Fitting a nanobody to an Actinoplanes adenylate cyclase

A binder at this site faces a mixed surface of acidic side chains, hydrophobic patches and exposed backbone. Polar groups give up water when they are buried, so covering the hydrophobic parts also means finding partners for their polar neighbours. The target is an adenylate cyclase from Actinoplanes, possibly a single domain of it. All structures and binding effects described here are computed predictions, and none has been measured.

Target sequence: MQRIEVTEDGFTLTVVEEARYSVFGNEVYPRRTSVTEQPWDDIYRIRLTKVDWWPEEPPRICLEVDLTYGEYFEVTEDAEGFGEAVAEICRQVGVPVPDWTAVPDGGLEIL

Starting nanobody: DVQLQASGGGSVQAGGSLRLSCVASQNVSSFRLLGWYRQVPGSQRERVALIFNNRINYAGSVEGRFTISRDNAKNSIYLQMNNLKPEDSAVYYCRAYRKSDYWGQGTQVTVSS

This is the structural model for those sequences.
């Protein structure tokens, strides 16, 4: 499970990995929570993209965020707060919130 | 409080050039985002060119024709518009943003065929 929040300071990504149990009920892998903060000063480019990982499912919308040092991260539309995060990005950049159905195969640049 | 004064608009024939200026009452280097936006009546305001974290972003429709620049000593940002087309006609607004959001009053650009 992912959660994304966008504020005046930047991006906060929370990833929660659920605990896993054996067939005997023993915990094999503990629940883990990771929080990553990316300040606006590290952001280079922001796009909406479509990903088609599963042929039986419709394409997913992703937020692709490129960082100034050449790395990037992606957040899928399934993340908690995705819609609110896209809206806040658009508010800060000064562009309208895009129509998800109009996202082209090459992506839609927000920033 | 920051004041932005946009100027440089006017009427020009297609293929012509204009240079827009925006003078800020405070140092423009303190803002995360500086930019030019444009709006025609009945449409949403659209991005034209931005300086974001010292990086430049252009709308596809103006790339190669328009150049945004900044002069920190004069507290100004500029938009050099070359090879103007009738579809470039709009009110152009400058913006400075870092937590607080400041907009100029706009300057009209009219390009006739």
């Amino acid at each position: 499970m992912q959660r994304i929040e966008v504020t005046e300071d930047g991006f906060t990504l929370t990833v929660v990995e659920e605990a896993r149990y054996s067939v005997f009920g023993n915990e094999v892998y503990p629940r883990r929570t990771s929080v990553t903060e990316q300040p606006w000063d590290d952001i280079y480019r922001i796009r909406l993209t479509k990903v088609d990982w599963w042929p039986e499912e419709p394409p997913r919308i992703c937020l692709e965020v490129d960082l100034t040092y050449g790395e990037y991260f992606e957040v899928t539309e399934d993340a908690e707060g995705f819609g609110e995060a896209v809206a806040e990005i658009c508010r800060q950049v000064g562009v309208p919130v895009p129509d998800w159905t109009a996202v082209p195969d090459g992506g839609l640049e927000i920033l | 409080d920051v004041q932005l004064q946009a100027s440089g608009g006017g009427s020009v024939q297609a293929g012509g050039s204009l240079r827009l200026s925006c003078v800020a009452s405070q140092n423009v280097s303190s803002f995360r985002l500086l930019g030019w936006y444009r709006q025609v009546p009945g449409s949403q305001r659209e991005r034209v060119a931005l300086i974001f974290n010292n990086r430049i972003n252009y709308a596809g429709s103006v790339e190669g024709r328009f150049t945004i620049s900044r002069d920190n000593a004069k507290n100004s940002i500029y938009l050099q518009m070359n090879n103007l087309k009738p579809e470039d006609s709009a009110v152009y607004y400058c913006r400075a943003y870092r937590k607080s959001d400041y907009w100029g009053q706009g300057t009209q650009v009219t390009v006739s065929s």

Numbering runs sequentially along each chain, without an antibody scheme. Initially, the binder's CDR1 and CDR3 face target E8 and the helical stretch R91 to V93. CDR2 meets target W40 and its neighbours, while the framework reaches target G94, P96 and I110. Every mutation is in the binder, and each candidate is compared with the template, the best design so far.

L33→H + F52→L is predicted to bind more weakly than the starting template. H33 leaves target V93 for W40 and Q92. Binder F52 spanned target W40, I43 and L111, whereas leucine reaches only L111. Reduced hydrophobic coverage could explain the loss, though either mutation may be responsible.

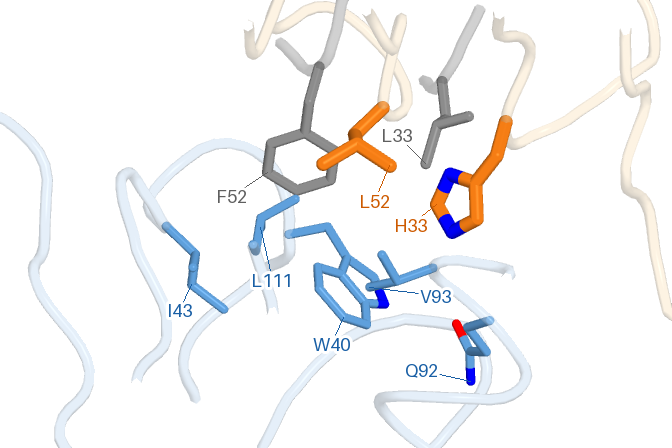
F52→L + L33→H near target W40, I43, Q92, V93 and L111, with old side chains gray, new ones orange and target residues blue. Dashes in these pictures mark polar contacts in a single prediction; the description keeps to bonds found in a majority of the models.

L34→V + N53→Y is predicted to bind more tightly and becomes the template. Binder position 34 has no lasting target contact with either side chain. At 53, a hydrogen bond to the backbone of target W40 gives way to a ring lying against W40 and D41. This broader contact plausibly helps, although an indirect effect of V34 remains possible.

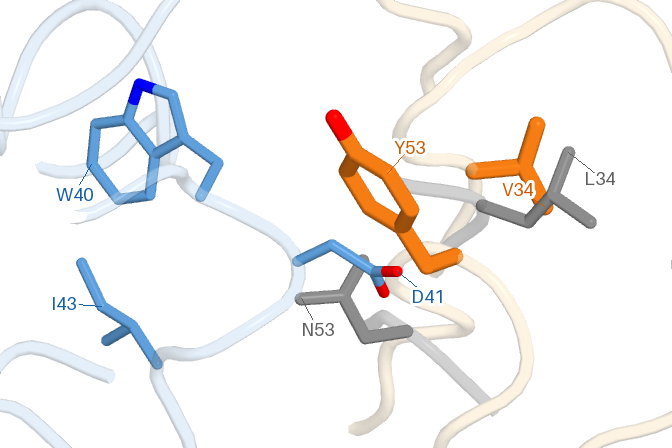
N53→Y + L34→V with target W40, D41 and I43.

Y97→H + K99→N is much less likely to bind, by the model, which cannot place it reliably. Binder Y97 hydrogen-bonds to target E8 and R91 and rests against Q92, while binder K99 lies against E8. Both replacements are shorter and may fall short of these partners.

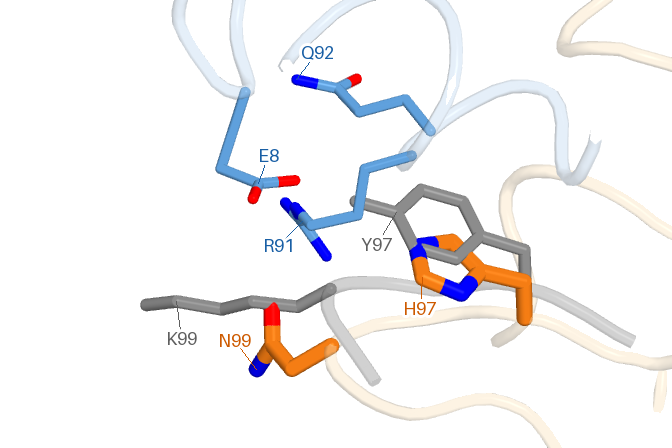
Y97→H + K99→N beside target E8, R91 and Q92.

R32→E + R95→L is predicted to be severely damaging. Binder R32 forms a salt bridge with target E8, and binder R95 hydrogen-bonds to the backbone of target R91, Q92 and V93. No dependable complex emerges, but glutamate would bring a like charge toward E8, and a leucine side chain cannot donate hydrogen bonds.

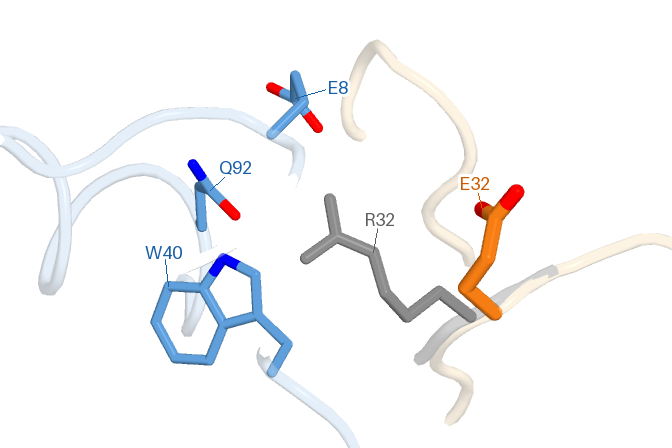
R32→E, laid onto the earlier design's pose, with target E8, W40 and Q92.

F52→L + R95→V is also predicted to bind far more weakly, and its position is uncertain. It removes both the ring that covers target W40 and L111 and the arginine that engages the backbone of target R91 to V93. Carbonyls near the end of a helix often lack partners, and valine has nothing to offer them.

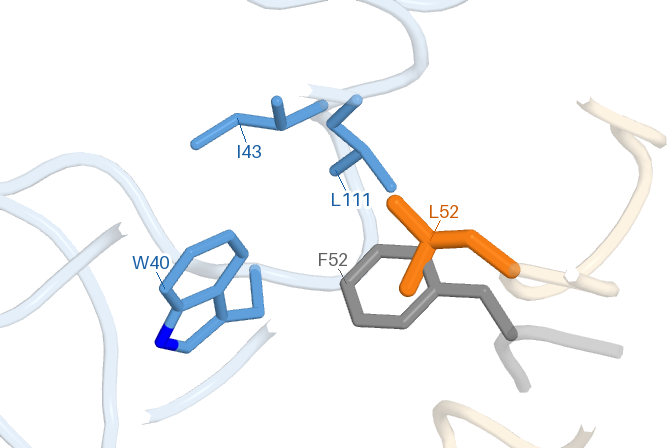
F52→L near target W40, I43 and L111.

With L50→M + R55→A, binding becomes much less likely, by the model, and no convincing arrangement is found. Binder L50 only grazes target V93 and L111. Binder R55, by now, salt-bridges to target D41 and hydrogen-bonds to the backbone of W40, D41 and I43. Losing that network seems the likelier cause.

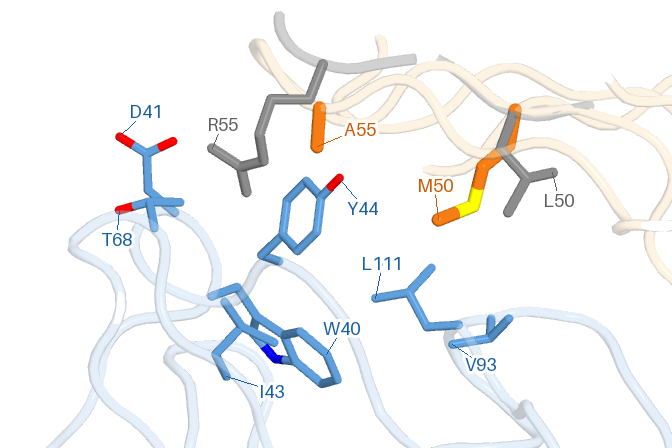
R55→A + L50→M, laid onto the earlier design's pose, with target W40, D41, I43, V93 and L111.

Y53→F + N54→D is predicted to be advantageous, and both mutations enter the template. Phenylalanine keeps the contact with target W40 and D41, suggesting that the tyrosine hydroxyl is dispensable. Binder D54 brings a negative charge near target D41, which would ordinarily be unfavourable. The contacts do not explain the gain.

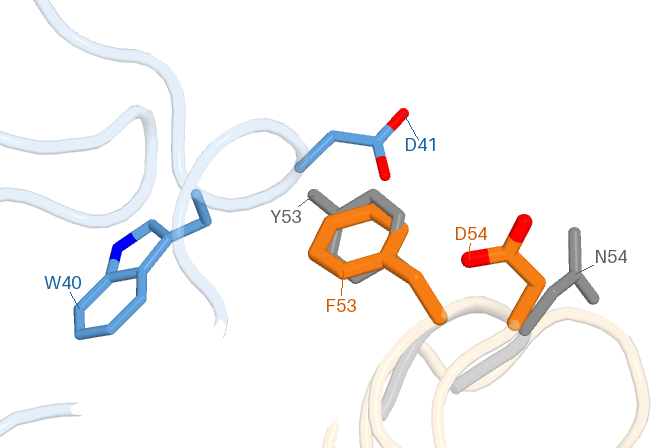
Y53→F + N54→D beside target W40 and D41.

F53→R + D101→G is predicted to bind much more weakly. Arginine merely brushes target W40 and D41, where the ring sat firmly, and binder R55 loses its salt bridge to D41. Binder position 101 makes no consistent target contact either way. A nearby acid evidently does not guarantee a new arginine a partner.

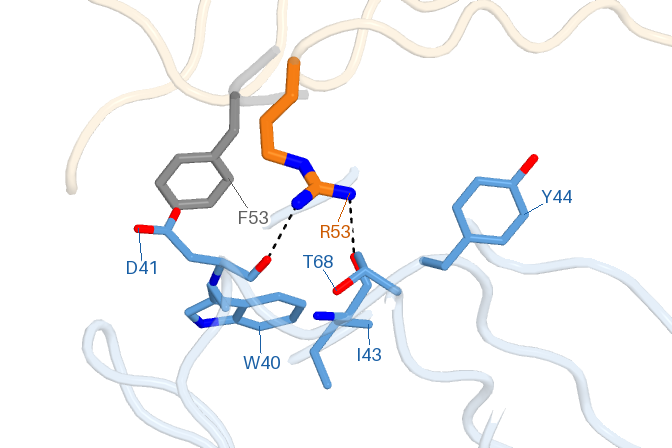
F53→R with target W40, D41, I43, Y44 and T68.

For F53→R + Y97→L, the predicted damage is again severe, and the model settles on no credible complex. The binder gives up one ring against target W40 and another against target Q92. Leucine also cannot supply the tyrosine's hydrogen bonds to target E8 and R91.

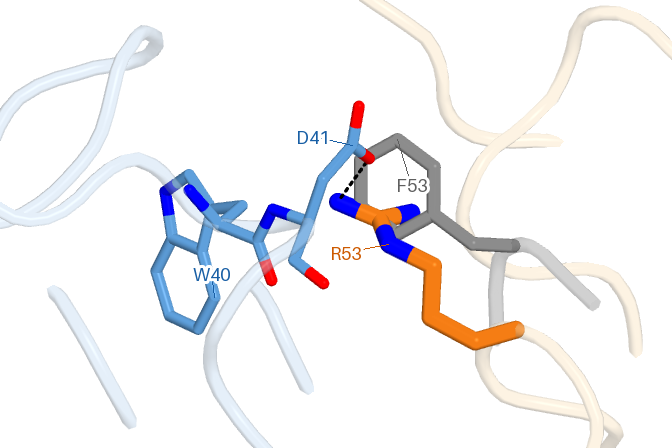
F53→R near target W40 and D41.

Y97→K + K99→R is far less likely to bind, by the model. Binder K97 gains a salt bridge to target E8 and still meets Q92, but puts a positive charge beside R91. Binder R99 pairs with target D9 instead of lying against E8. Tyrosine's neutral hydroxyl can both donate and accept hydrogen bonds, which may suit a spot between opposite charges better.

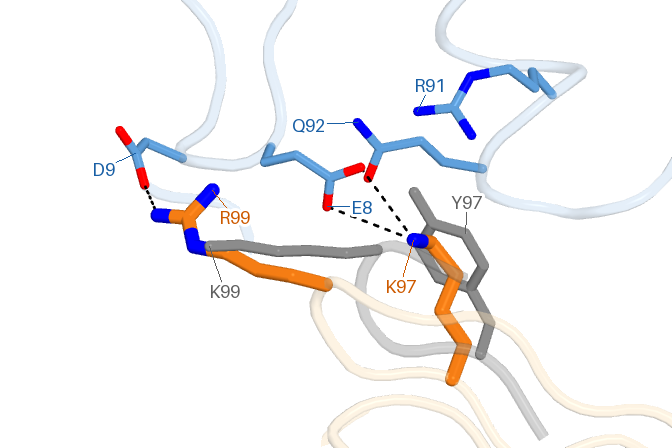
Y97→K + K99→R among target E8, D9, R91 and Q92.

F53→N + Y97→R is predicted to bind far more weakly, with no trustworthy placement. Binder position 53 reverts to its starting residue, giving up the ring against target W40. Arginine at 97 could pair with target E8 but, like lysine, would risk repelling target R91.

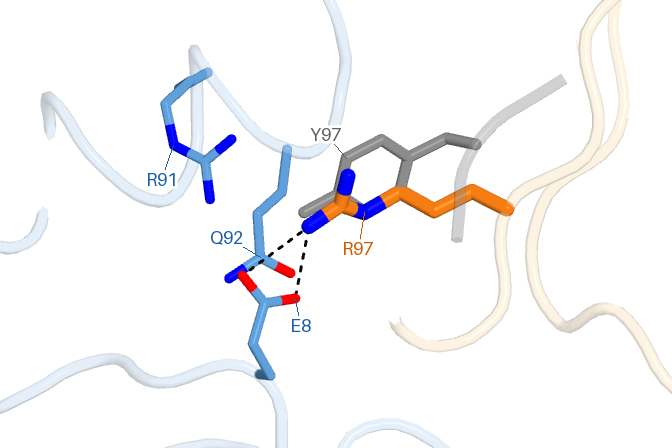
Y97→R beside target E8, R91 and Q92.

L33→V + Y97→S is predicted to be highly damaging, and its binding mode is unresolved. Binder L33 has only slight contact with target Q92 and V93 in this template. Serine retains a hydroxyl, but probably holds it too close to the binder's backbone to bridge target E8 and R91.

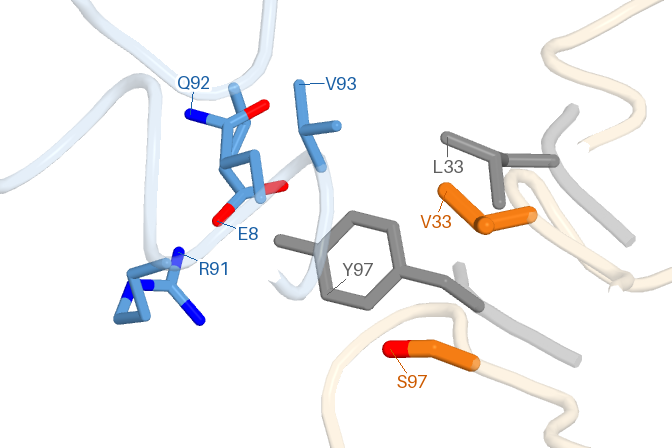
Y97→S + L33→V with target E8, R91, Q92 and V93.

F53→L + Y97→L makes binding much less likely, by the model, again without a reliable complex. Leucines preserve hydrophobicity but lack the flat faces that met target W40 and Q92, and the hydrogen bonds to target E8 and R91 cannot form. Hydrophobicity alone appears insufficient at one or both positions.

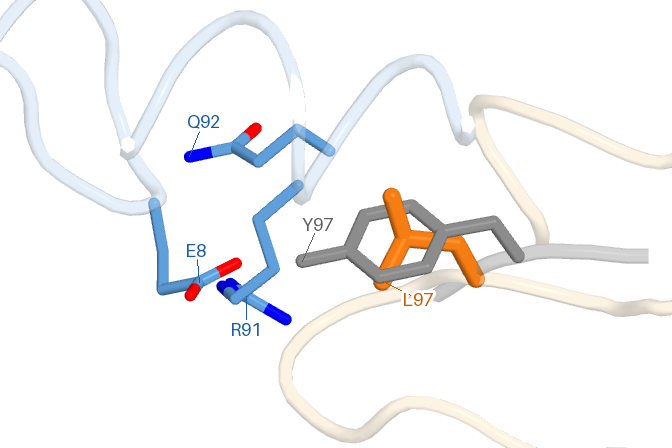
Y97→L near target E8, R91 and Q92.

R98→E + S100→D is predicted to bind more tightly and is carried forward as the template. Neither CDR3 position holds a steady contact with the target, before or after. Elsewhere, binder R47 gains contact with target L111, while binder R32 loses its contacts with W40 and Q92. An effect on loop shape is conceivable, but the contacts give no clear explanation.

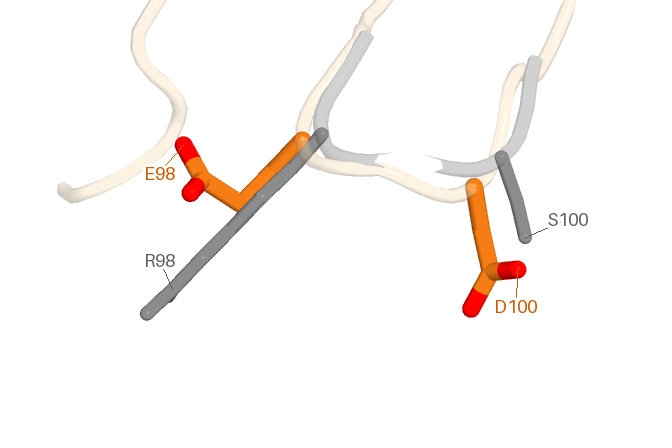
R98→E + S100→D, with no target residue close enough to be drawn.

R55→I + Y97→T is predicted to bind much more weakly, and the model cannot position it with confidence. Isoleucine cannot reproduce arginine's salt bridge to target D41 or its hydrogen bonds to the D41 and I43 backbone. Threonine is probably too short to link target E8 and R91.

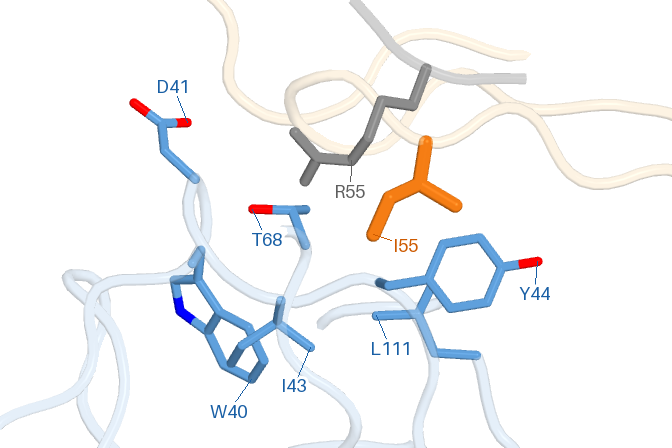
R55→I with target W40, D41, I43, Y44 and T68.

Y97→K + D100→S is predicted to be damaging. Binder K97 again trades tyrosine's hydrogen bonds for a salt bridge to target E8 and a like charge near R91, and binder K99 loses contact with E8. S100 makes no lasting target contact, but it undoes part of the previous gain's pair of mutations, so lysine may not be solely responsible.

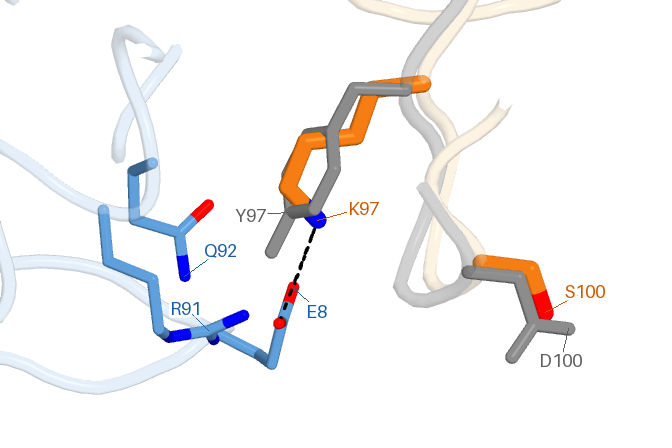
Y97→K + D100→S with target E8, R91 and Q92.

F53→R + Y58→N is much less likely to bind, by the model. Binder R53 still meets target W40 but now reaches E8 and Q92, while the faint contact at binder 58 moves from target E109 to Y44. The whole nanobody shifts, separating binder Y37 from target V93 and bringing binder R32 near target R91. The new salt bridge from R53 to E8 apparently cannot compensate.

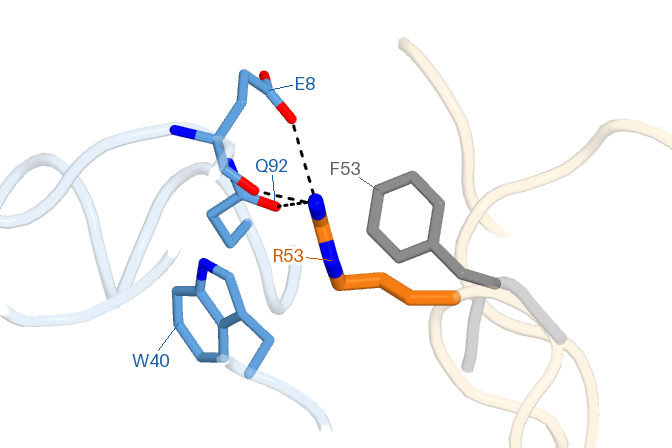
F53→R, with the old binder laid onto the new pose, near target E8, W40 and Q92.

F53→N + D54→G is predicted to bind far more weakly. Asparagine restores the original hydrogen bond to the backbone of target W40 at the expense of the ring's contact with W40 and D41. Binder R55 also loses its salt bridge to D41. This fits a preference for an aromatic residue at 53, although G54, with no steady target contact, may loosen the loop.

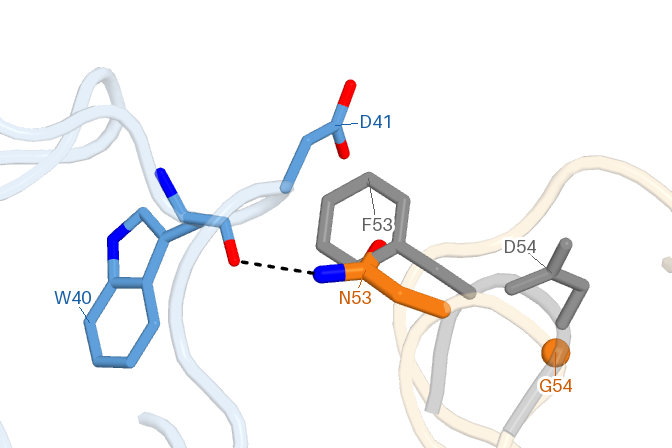
F53→N + D54→G beside target W40 and D41.

Y58→H + R95→K is less likely to bind, by the model. Binder position 58 only skims target E109 with either ring. Lysine keeps the hydrogen bonds to the backbone of target Q92 and V93 and touches G94, but misses R91. Arginine's broader guanidinium group may serve these carbonyls better.

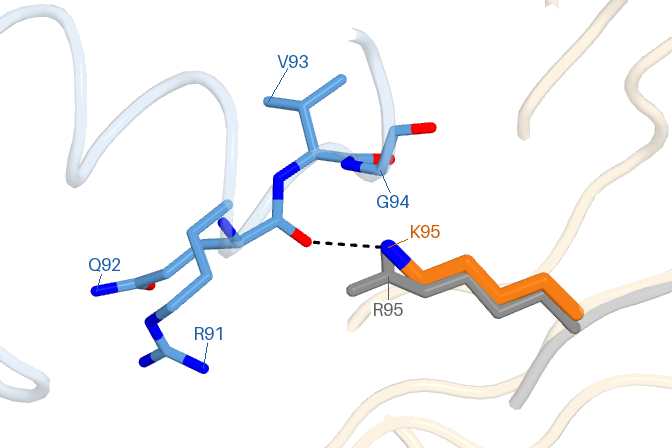
R95→K with target R91, Q92, V93 and G94.

The best design overall is the template formed by R98→E + S100→D. It differs from the start by L34→V + N53→F + N54→D + R98→E + S100→D and is predicted to bind far more tightly, with a confidently modelled interface.

Final nanobody: DVQLQASGGGSVQAGGSLRLSCVASQNVSSFRLVGWYRQVPGSQRERVALIFFDRINYAGSVEGRFTISRDNAKNSIYLQMNNLKPEDSAVYYCRAYEKDDYWGQGTQVTVSS

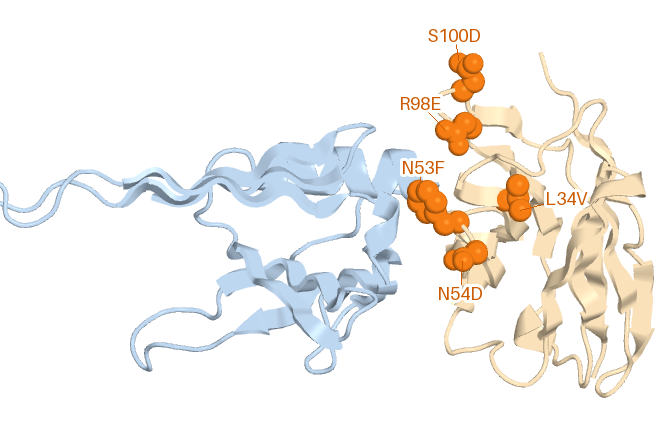
The final complex, with the target pale blue, the binder pale orange and side chains that differ from the start as orange spheres.

Because mutations always come in pairs, the preferences of individual positions are inferences. The predictions favor aromatic side chains at binder 52 and 53, covering target W40 and L111 and lying against D41. They favor tyrosine at 97, between target E8 and R91, where every candidate with a replacement fares worse. They also favor arginines with well-placed partners: binder R95 at the backbone of target R91 to V93, R55 at D41 and the nearby backbone, and, on thinner evidence, R32 at E8.

Binder Y37 and R47 complete the modelled interface, at target V93 to V95 and E109 to L111 respectively, though neither is varied. The acids at binder 54, 98 and 100 accompany predicted gains without a clear structural reason. The predictions argue against replacing the aromatic rings with small or aliphatic residues, removing the backbone-binding arginines, or putting a positive charge at 53 or 97 simply because a target acid lies within reach.